A phenylalanine on a helix, with a methionine, an arginine and a lysine nearby, marks this site on the Rrf2 family transcriptional regulator from Thermotoga. The binder is a nanobody. Structures and binding outcomes alike come from computation, and nothing here is measured.

Target: MFTMRSEYALRLMIVMAKEYGNYLSMTEILEKAKQSVPREFAEKILYTLKKAGLVKTRRGKSGGYMLSRPPKEIKVSEIVFLLDRKSKVFFDMPGCPDELDCVIRALWKRVENEIEKILSGVTLEDLVREQEEKMKQ

Starting nanobody: QVQLVESGGGLVQAGGSLRLSCAASGSISGDQLMGWYRQAPGKQRELVAAIDDDGMIVYADSVKGRFTISRDNAKNTVYLQMNSLKPGDTAVYYCNLAFFIGGTIYQYWGQGTQVTVSS

Folding the sequences together gives this model.
Amino acid sequence: MFTMRSEYALRLMIVMAKEYGNYLSMTEILEKAKQSVPREFAEKILYTLKKAGLVKTRRGKSGGYMLSRPPKEIKVSEIVFLLDRKSKVFFDMPGCPDELDCVIRALWKRVENEIEKILSGVTLEDLVREQEEKMKQ
Amino acid sequence: QVQLVESGGGLVQAGGSLRLSCAASGSISGDQLMGWYRQAPGKQRELVAAIDDDGMIVYADSVKGRFTISRDNAKNTVYLQMNSLKPGDTAVYYCNLAFFIGGTIYQYWGQGTQVTVSS
Repeated sequence: MFTMRSEYALRLMIVMAKEYGNYLSMTEILEKAKQSVPREFAEKILYTLKKAGLVKTRRGKSGGYMLSRPPKEIKVSEIVFLLDRKSKVFFDMPGCPDELDCVIRALWKRVENEIEKILSGVTLEDLVREQEEKMKQ
Repeated sequence: QVQLVESGGGLVQAGGSLRLSCAASGSISGDQLMGWYRQAPGKQRELVAAIDDDGMIVYADSVKGRFTISRDNAKNTVYLQMNSLKPGDTAVYYCNLAFFIGGTIYQYWGQGTQVTVSS
């Protein structure tokens, strides 16, 4: 399950992916995300995304936010693992106290690896395309 | 189903303090965002403060340095410590809880508690 940060971040990034090529103001992004994201929370998320090089900004009246790269080049895993660093808790834990813990830890590590594989196989362009296809139904 | 029970509102003189609490009950799966919104007469509801499960906190600019949000995970309760209250803080304060299930956001709201700051 994704954190609130990654869920909100994906919403914001999909909005920017659909408008790639144009800078969007915070107000425009929140309107297109149907204002389900609190502004102050979005500000912290966008700052984190900017610091990570996933989003770029331009100052001034016509400034705003835009993806740093085309949507087809941005994997969902890049967004999720940036914001959900604690989701790798099983990978980063120190050694095992006993043999049973080692077996169970290895199982959860496999689950975490499969999640990473799935998320690395999906781009923002894929999500935009899937959303547009669902809107036709 | 989630229920939110708020307490701590009331009448206070400017410069005073109040502490709001909001206890969440019910089955909540996964990560959540809890916080406080307020609505003054004739104005839109606005965020005051929010805290997520990982401890990231946001505040409205108008309350930074005066209000502190905190959370007791064992009690599933969020608190808003309001210091240096001003007449402009007068509003109904609502507790909010948000979480995602399968990419769909769900939100729950408390009944609201009145905070009145007299000069």

Numbering runs sequentially along each chain rather than by an antibody scheme. The phenylalanine is target F41, and its neighbours are M4, R5 and K44. Substitutions are always in the nanobody, and the residues they touch belong to the target. Each mutant is built on and compared with the incumbent, the best design so far.

The first mutant is D31L+D52Y+I105Q. In CDR1, D31 lies against target T3 and M4 and hydrogen-bonds to the M4 backbone. D52 in CDR2 forms a salt bridge with R5, and I105 in CDR3 rests on Y8. Predicted affinity is far lower, and the starting design stays. No reliable pose emerges. Removing both aspartates' polar contacts may be responsible, but the substitutions cannot be separated.

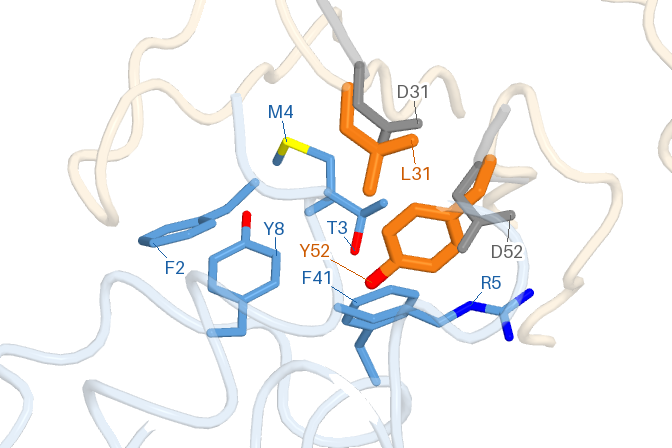
D31L+D52Y laid onto the earlier pose near target T3, M4, R5 and F41, with old side chains gray, new ones orange and target residues blue. The close-ups each come from a single predicted structure, whose polar contacts are dashed; the text counts only contacts that most of the models share.

M56Q+I57Y+F100K+G103R spans CDR2 and CDR3. M56 lies across target R5, F41 and K44, while F100 contacts M4, E7, Y8 and R11. I57 and G103 make backbone hydrogen bonds to K44 and R11, respectively. The mutant scores far below the incumbent and cannot be placed with confidence. Plausibly, it gives up hydrophobic packing while bringing positive charges toward R11.

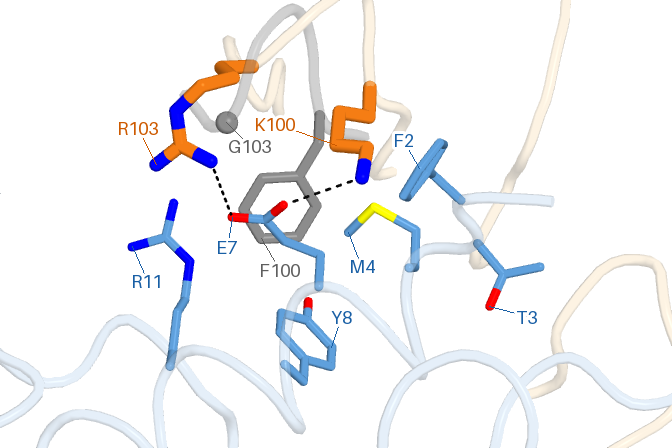
F100K+G103R with target M4, E7, Y8 and R11.

S29L+G55R+Y59N+F99I changes residues that only graze the target, at M1, R5, E40 and M4 in that order. It is expected to be a much weaker binder, and its placement is uncertain. Such marginal contacts do not explain the loss, which might instead involve the shape of the nanobody's loops.

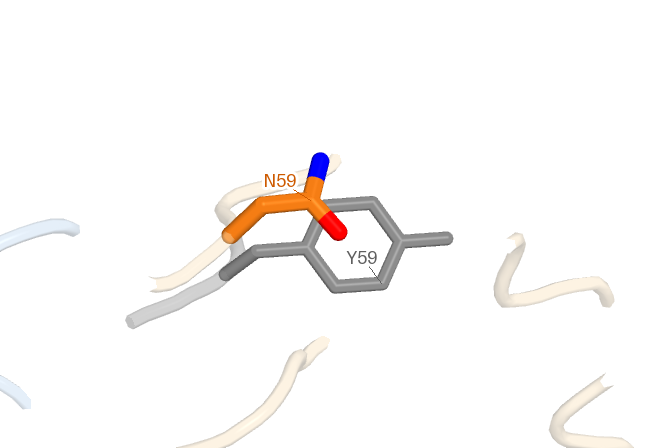
Y59N, with no target residue close enough to be drawn.

Next is D31S+D54E+I57D. D31 holds target T3 and M4, D54 pairs with K86, and the I57 backbone bonds to K44. Predicted affinity is higher, and all three substitutions enter the incumbent. S31 keeps the bond to the M4 backbone and D57 the bond to K44. E54 forms a salt bridge with R5 while still touching K86, and nanobody D52 now contacts F41. Extra negative charge near R5 and K44 may help, though no substitution is tested alone.

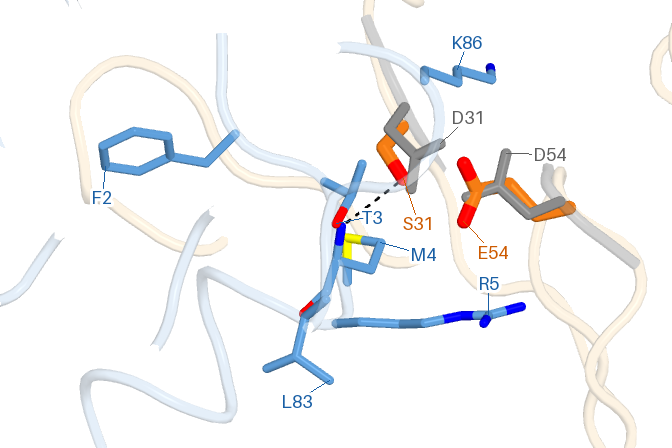
D31S+D54E with target T3, M4, R5 and K86.

S31D+E54D+D57I+I105L restores those three starting residues, whose replacements touch target T3, M4, R5, K86 and K44, and also changes I105, which sits on Y8. It scores below the incumbent. D54 returns to its K86 salt bridge, L105 contacts S36 instead of Y8, and nanobody L33 trades P38 for Y8. The drop agrees with the previous result, so L105 need not be the cause.

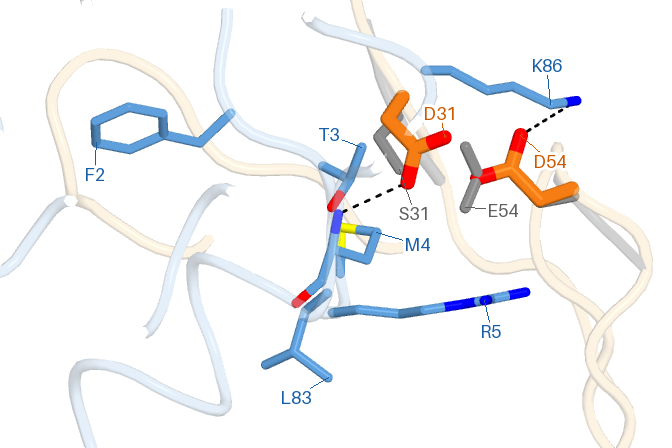
S31D+E54D with target T3, M4, R5 and K86.

M56L alters the side chain spanning target R5, F41 and K44. It is predicted to be tolerated, with essentially no change, and the incumbent keeps M56. Leucine covers the same residues, although nanobody D57 loses its backbone bond to K44. A similarly sized hydrophobic side chain seems able to do the same job.

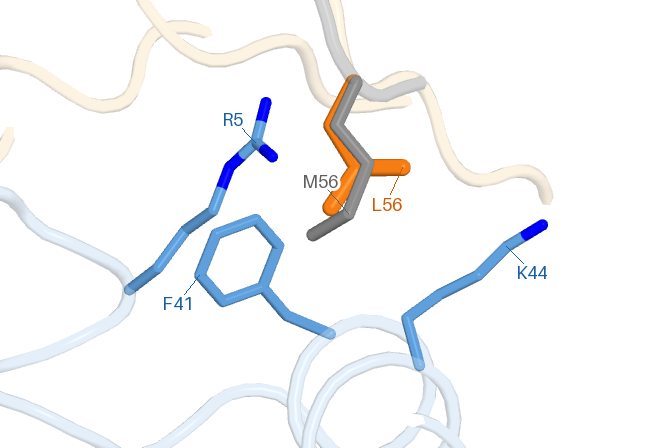
M56L with target R5, F41 and K44.

In D52F+E54L+Y59H, both outgoing acids form salt bridges with target R5. D52 also touches F41, E54 touches K86, and Y59 skims E40. The combination is predicted to be severely damaging and yields no dependable pose. Leaving R5 without either acidic partner is a likely cause.

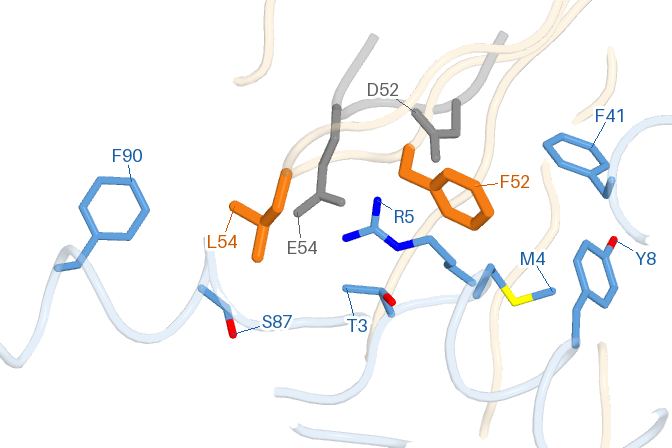
D52F+E54L with target T3, M4, R5 and F41.

V58G removes a CDR2 side chain that sits against target E40, F41 and K44. Predicted affinity is lower. Glycine loses F41 and hardly reaches the other two. Nanobody Y59 gains a backbone hydrogen bond to E40, but this apparently cannot replace the valine's nonpolar packing.

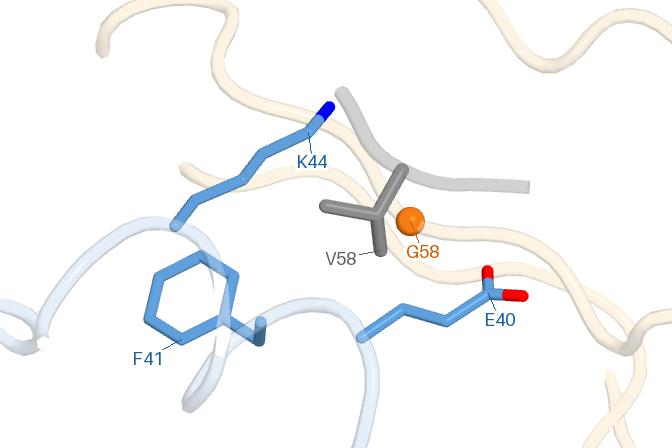
V58G with target E40, F41 and K44.

D53T+A98L+I101R+Q107E acts at the edges of the interface. D53 and I101 have no consistent target contact, A98 brushes M4 and Y8, and Q107 brushes S36. The mutant scores above the incumbent, and all four substitutions carry forward. L98 reaches target S36 and V37, and E107 hydrogen-bonds to S36, while T53 and R101 remain without steady partners. Elsewhere in the nanobody, E54 gives up its R5 salt bridge and touches T3, and I105 leaves Y8. A better grip on the S36 loop may explain the gain, but the credit belongs to the set.

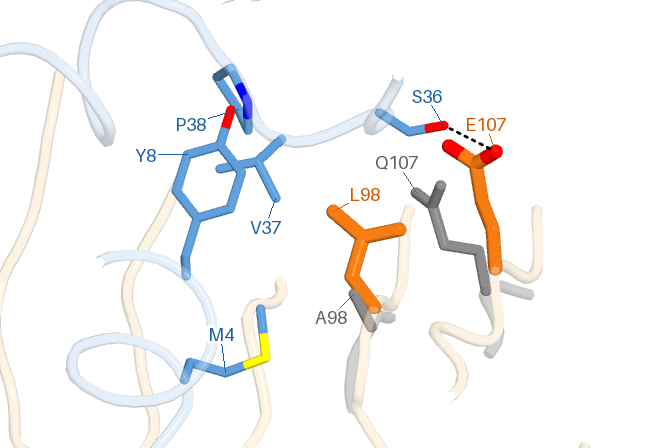
A98L+Q107E with target Y8, S36, V37 and P38.

L33I swaps isomers at a CDR1 residue nestled against target M4, P38 and F41. A weaker binder is expected. Isoleucine keeps M4 and F41 but loses P38, while nanobody S31 picks up M4. Branching closer to the backbone probably fits this hydrophobic patch less well.

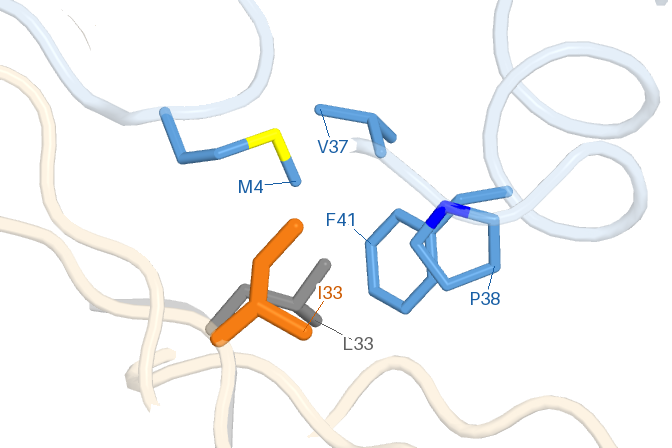
L33I with target M4, P38 and F41.

S31R replaces the serine that touches target T3 and bonds to the M4 backbone. Predicted affinity is far lower. Arginine contacts F2 and T3 and forms a salt bridge with E7, but the backbone bond is gone. Serine and aspartate both make that bond, suggesting that a short polar side chain is worth more here than a new charge pair.

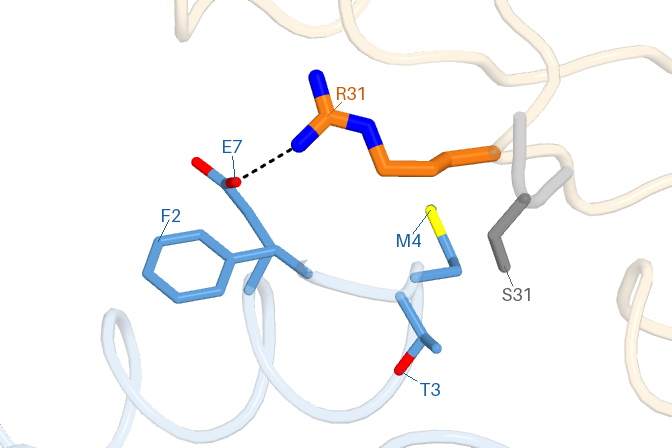
S31R with target F2, T3, M4 and E7.

In E54Q+G103E+T104Y+I105L, E54 starts against target T3 and G103 has a backbone bond to R11. T104 is just within reach of R11, as I105 is of Q35 and V37. This mutant scores below the incumbent. Q54 keeps T3, E103 keeps the R11 bond and adds a salt bridge with K134, Y104 stays peripheral, and L105 lies on Q35 and S36. These contacts offer no clear reason for the decline.

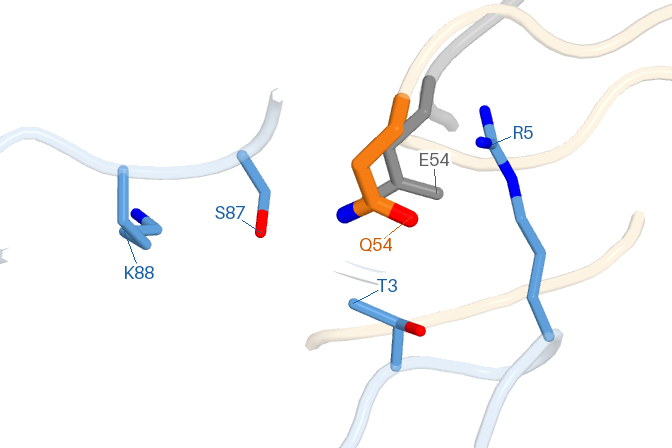
E54Q with target T3, R5, S87 and K88.

L33I+D52Y+F99Y changes L33 on the target's M4, P38 and F41 patch, D52 at R5 and F41, and F99 at the fringe of M4. It is expected to bind much more weakly, and no trustworthy pose is found. L33I is already unfavorable alone, and losing the R5 salt bridge probably adds to the cost.

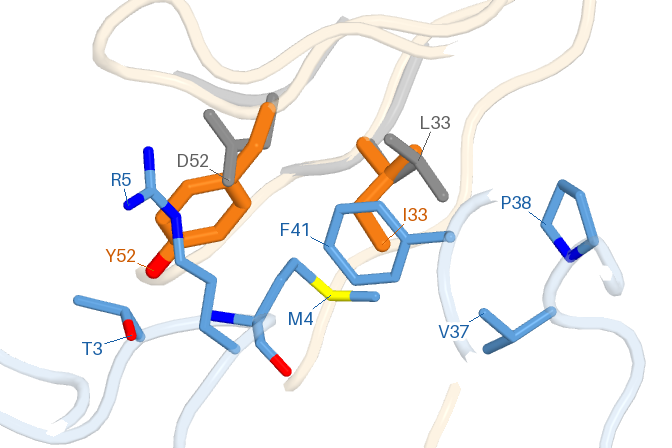
L33I+D52Y laid onto the earlier pose near target M4, R5, P38 and F41.

I105E changes a residue that now only skims target Q35 and V37. It is predicted to be advantageous and joins the incumbent. Glutamate hydrogen-bonds to Y8 and S36, including the S36 backbone, and lies against both residues and Q35. Nanobody L98 loses V37. The carboxylate appears to suit the target's hydroxyl and backbone groups, with which isoleucine and leucine side chains cannot hydrogen-bond.

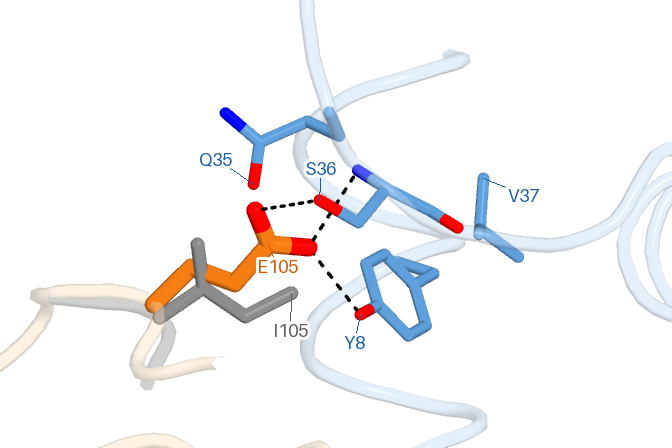
I105E with target Y8, Q35, S36 and V37.

Q32V+D52M+M56W replaces Q32, in faint contact with target M4, D52, paired with R5 and touching F41, and M56, across R5, F41 and K44. It scores far below the incumbent. V32 stays marginal, M52 spreads over M4, R5, Y8 and F41, and W56 extends to I45. However, the R5 salt bridge disappears, nanobody D57 loses its backbone bond to K44, and both L33 and framework L47 leave P38. Broader hydrophobic contact seems a poor trade for these interactions.

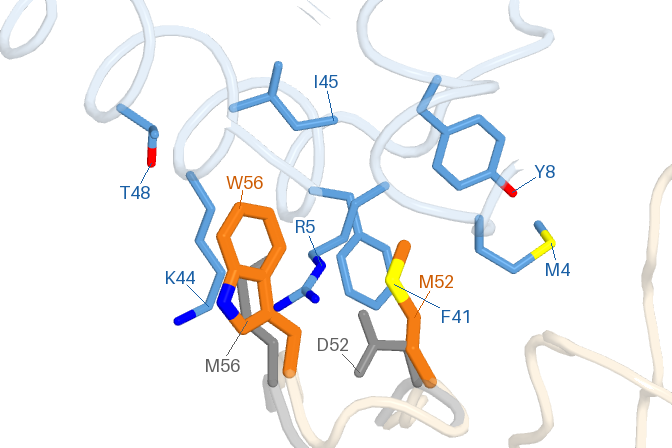
M56W+D52M with target M4, R5, Y8, F41, K44 and I45.

L33Q returns to the leucine on target M4, P38 and F41. Predicted affinity is lower. Glutamine touches the same residues, so the likely cost is a polar amide against a nonpolar surface. Together with L33I, this suggests that both shape and hydrophobicity matter here.

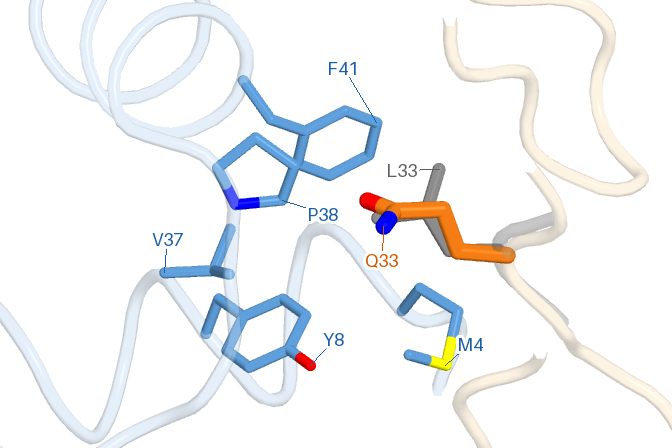
L33Q with target M4, P38 and F41.

S31L+L33K+D57N+E105G involves all three CDRs. S31 bonds to the target's M4 backbone, L33 covers M4, P38 and F41, D57 now has a salt bridge as well as its backbone bond with K44, and E105 bonds to Y8 and S36. The set is predicted to be severely damaging, with no credible placement. Lost polar bonds and a charge on the hydrophobic patch could each contribute.

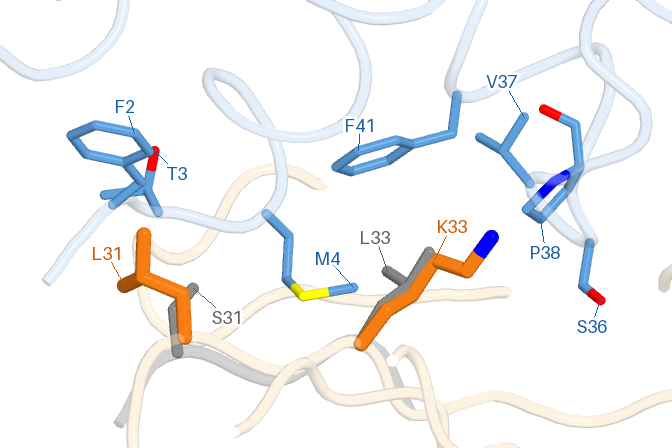
L33K+S31L laid onto the earlier pose near target T3, M4, P38 and F41.

In Q32M+G103W+E105L+E107N, Q32 grazes target M4, the G103 backbone bonds to R11, E105 bonds to Y8 and S36, and E107 bonds to S36. The mutant is expected to be a weaker binder. M32 remains peripheral, W103 only brushes R11 and Q35, L105 rests on Q35 and S36, and N107 has no stable partner. The loss of these CDR3 hydrogen bonds is the likeliest explanation.

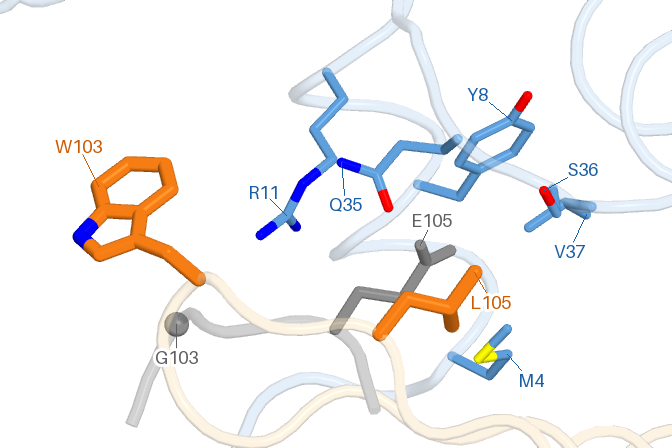
E105L+G103W with target Y8, R11, Q35 and S36.

The best design overall is D31S+D53T+D54E+I57D+A98L+I101R+I105E+Q107E. It scores far above the starting nanobody, and its interface is predicted with confidence.

Final nanobody: QVQLVESGGGLVQAGGSLRLSCAASGSISGSQLMGWYRQAPGKQRELVAAIDTEGMDVYADSVKGRFTISRDNAKNTVYLQMNSLKPGDTAVYYCNLLFFRGGTEYEYWGQGTQVTVSS

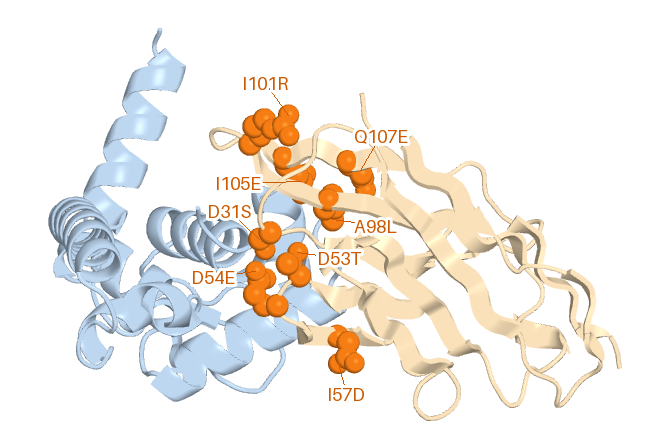
The final complex, target pale blue and nanobody pale orange, with side chains that differ from the start as orange spheres.

Against this target, the predictions favor a hydrophobic centre bordered by short polar and acidic side chains. Around target F41, they favor leucine at nanobody position 33, valine at 58, and methionine or leucine at 56. At the border, they favor a small hydrogen-bonding residue at 31 for the target's M4 backbone and glutamate at 105 for Y8 and S36.

Other preferences rest only on combined substitutions: nanobody D52 for target R5, D57 for K44, F100 against M4, E7, Y8 and R11, G103 for its backbone bond to R11, and L98 and E107 at S36. The predictions argue against arginine at 31, isoleucine or glutamine at 33, and glycine at 58. Every mutant with a bulky hydrophobic residue at 52 also fares far worse, so extra contact is not favored when it displaces a well-placed salt bridge or hydrogen bond.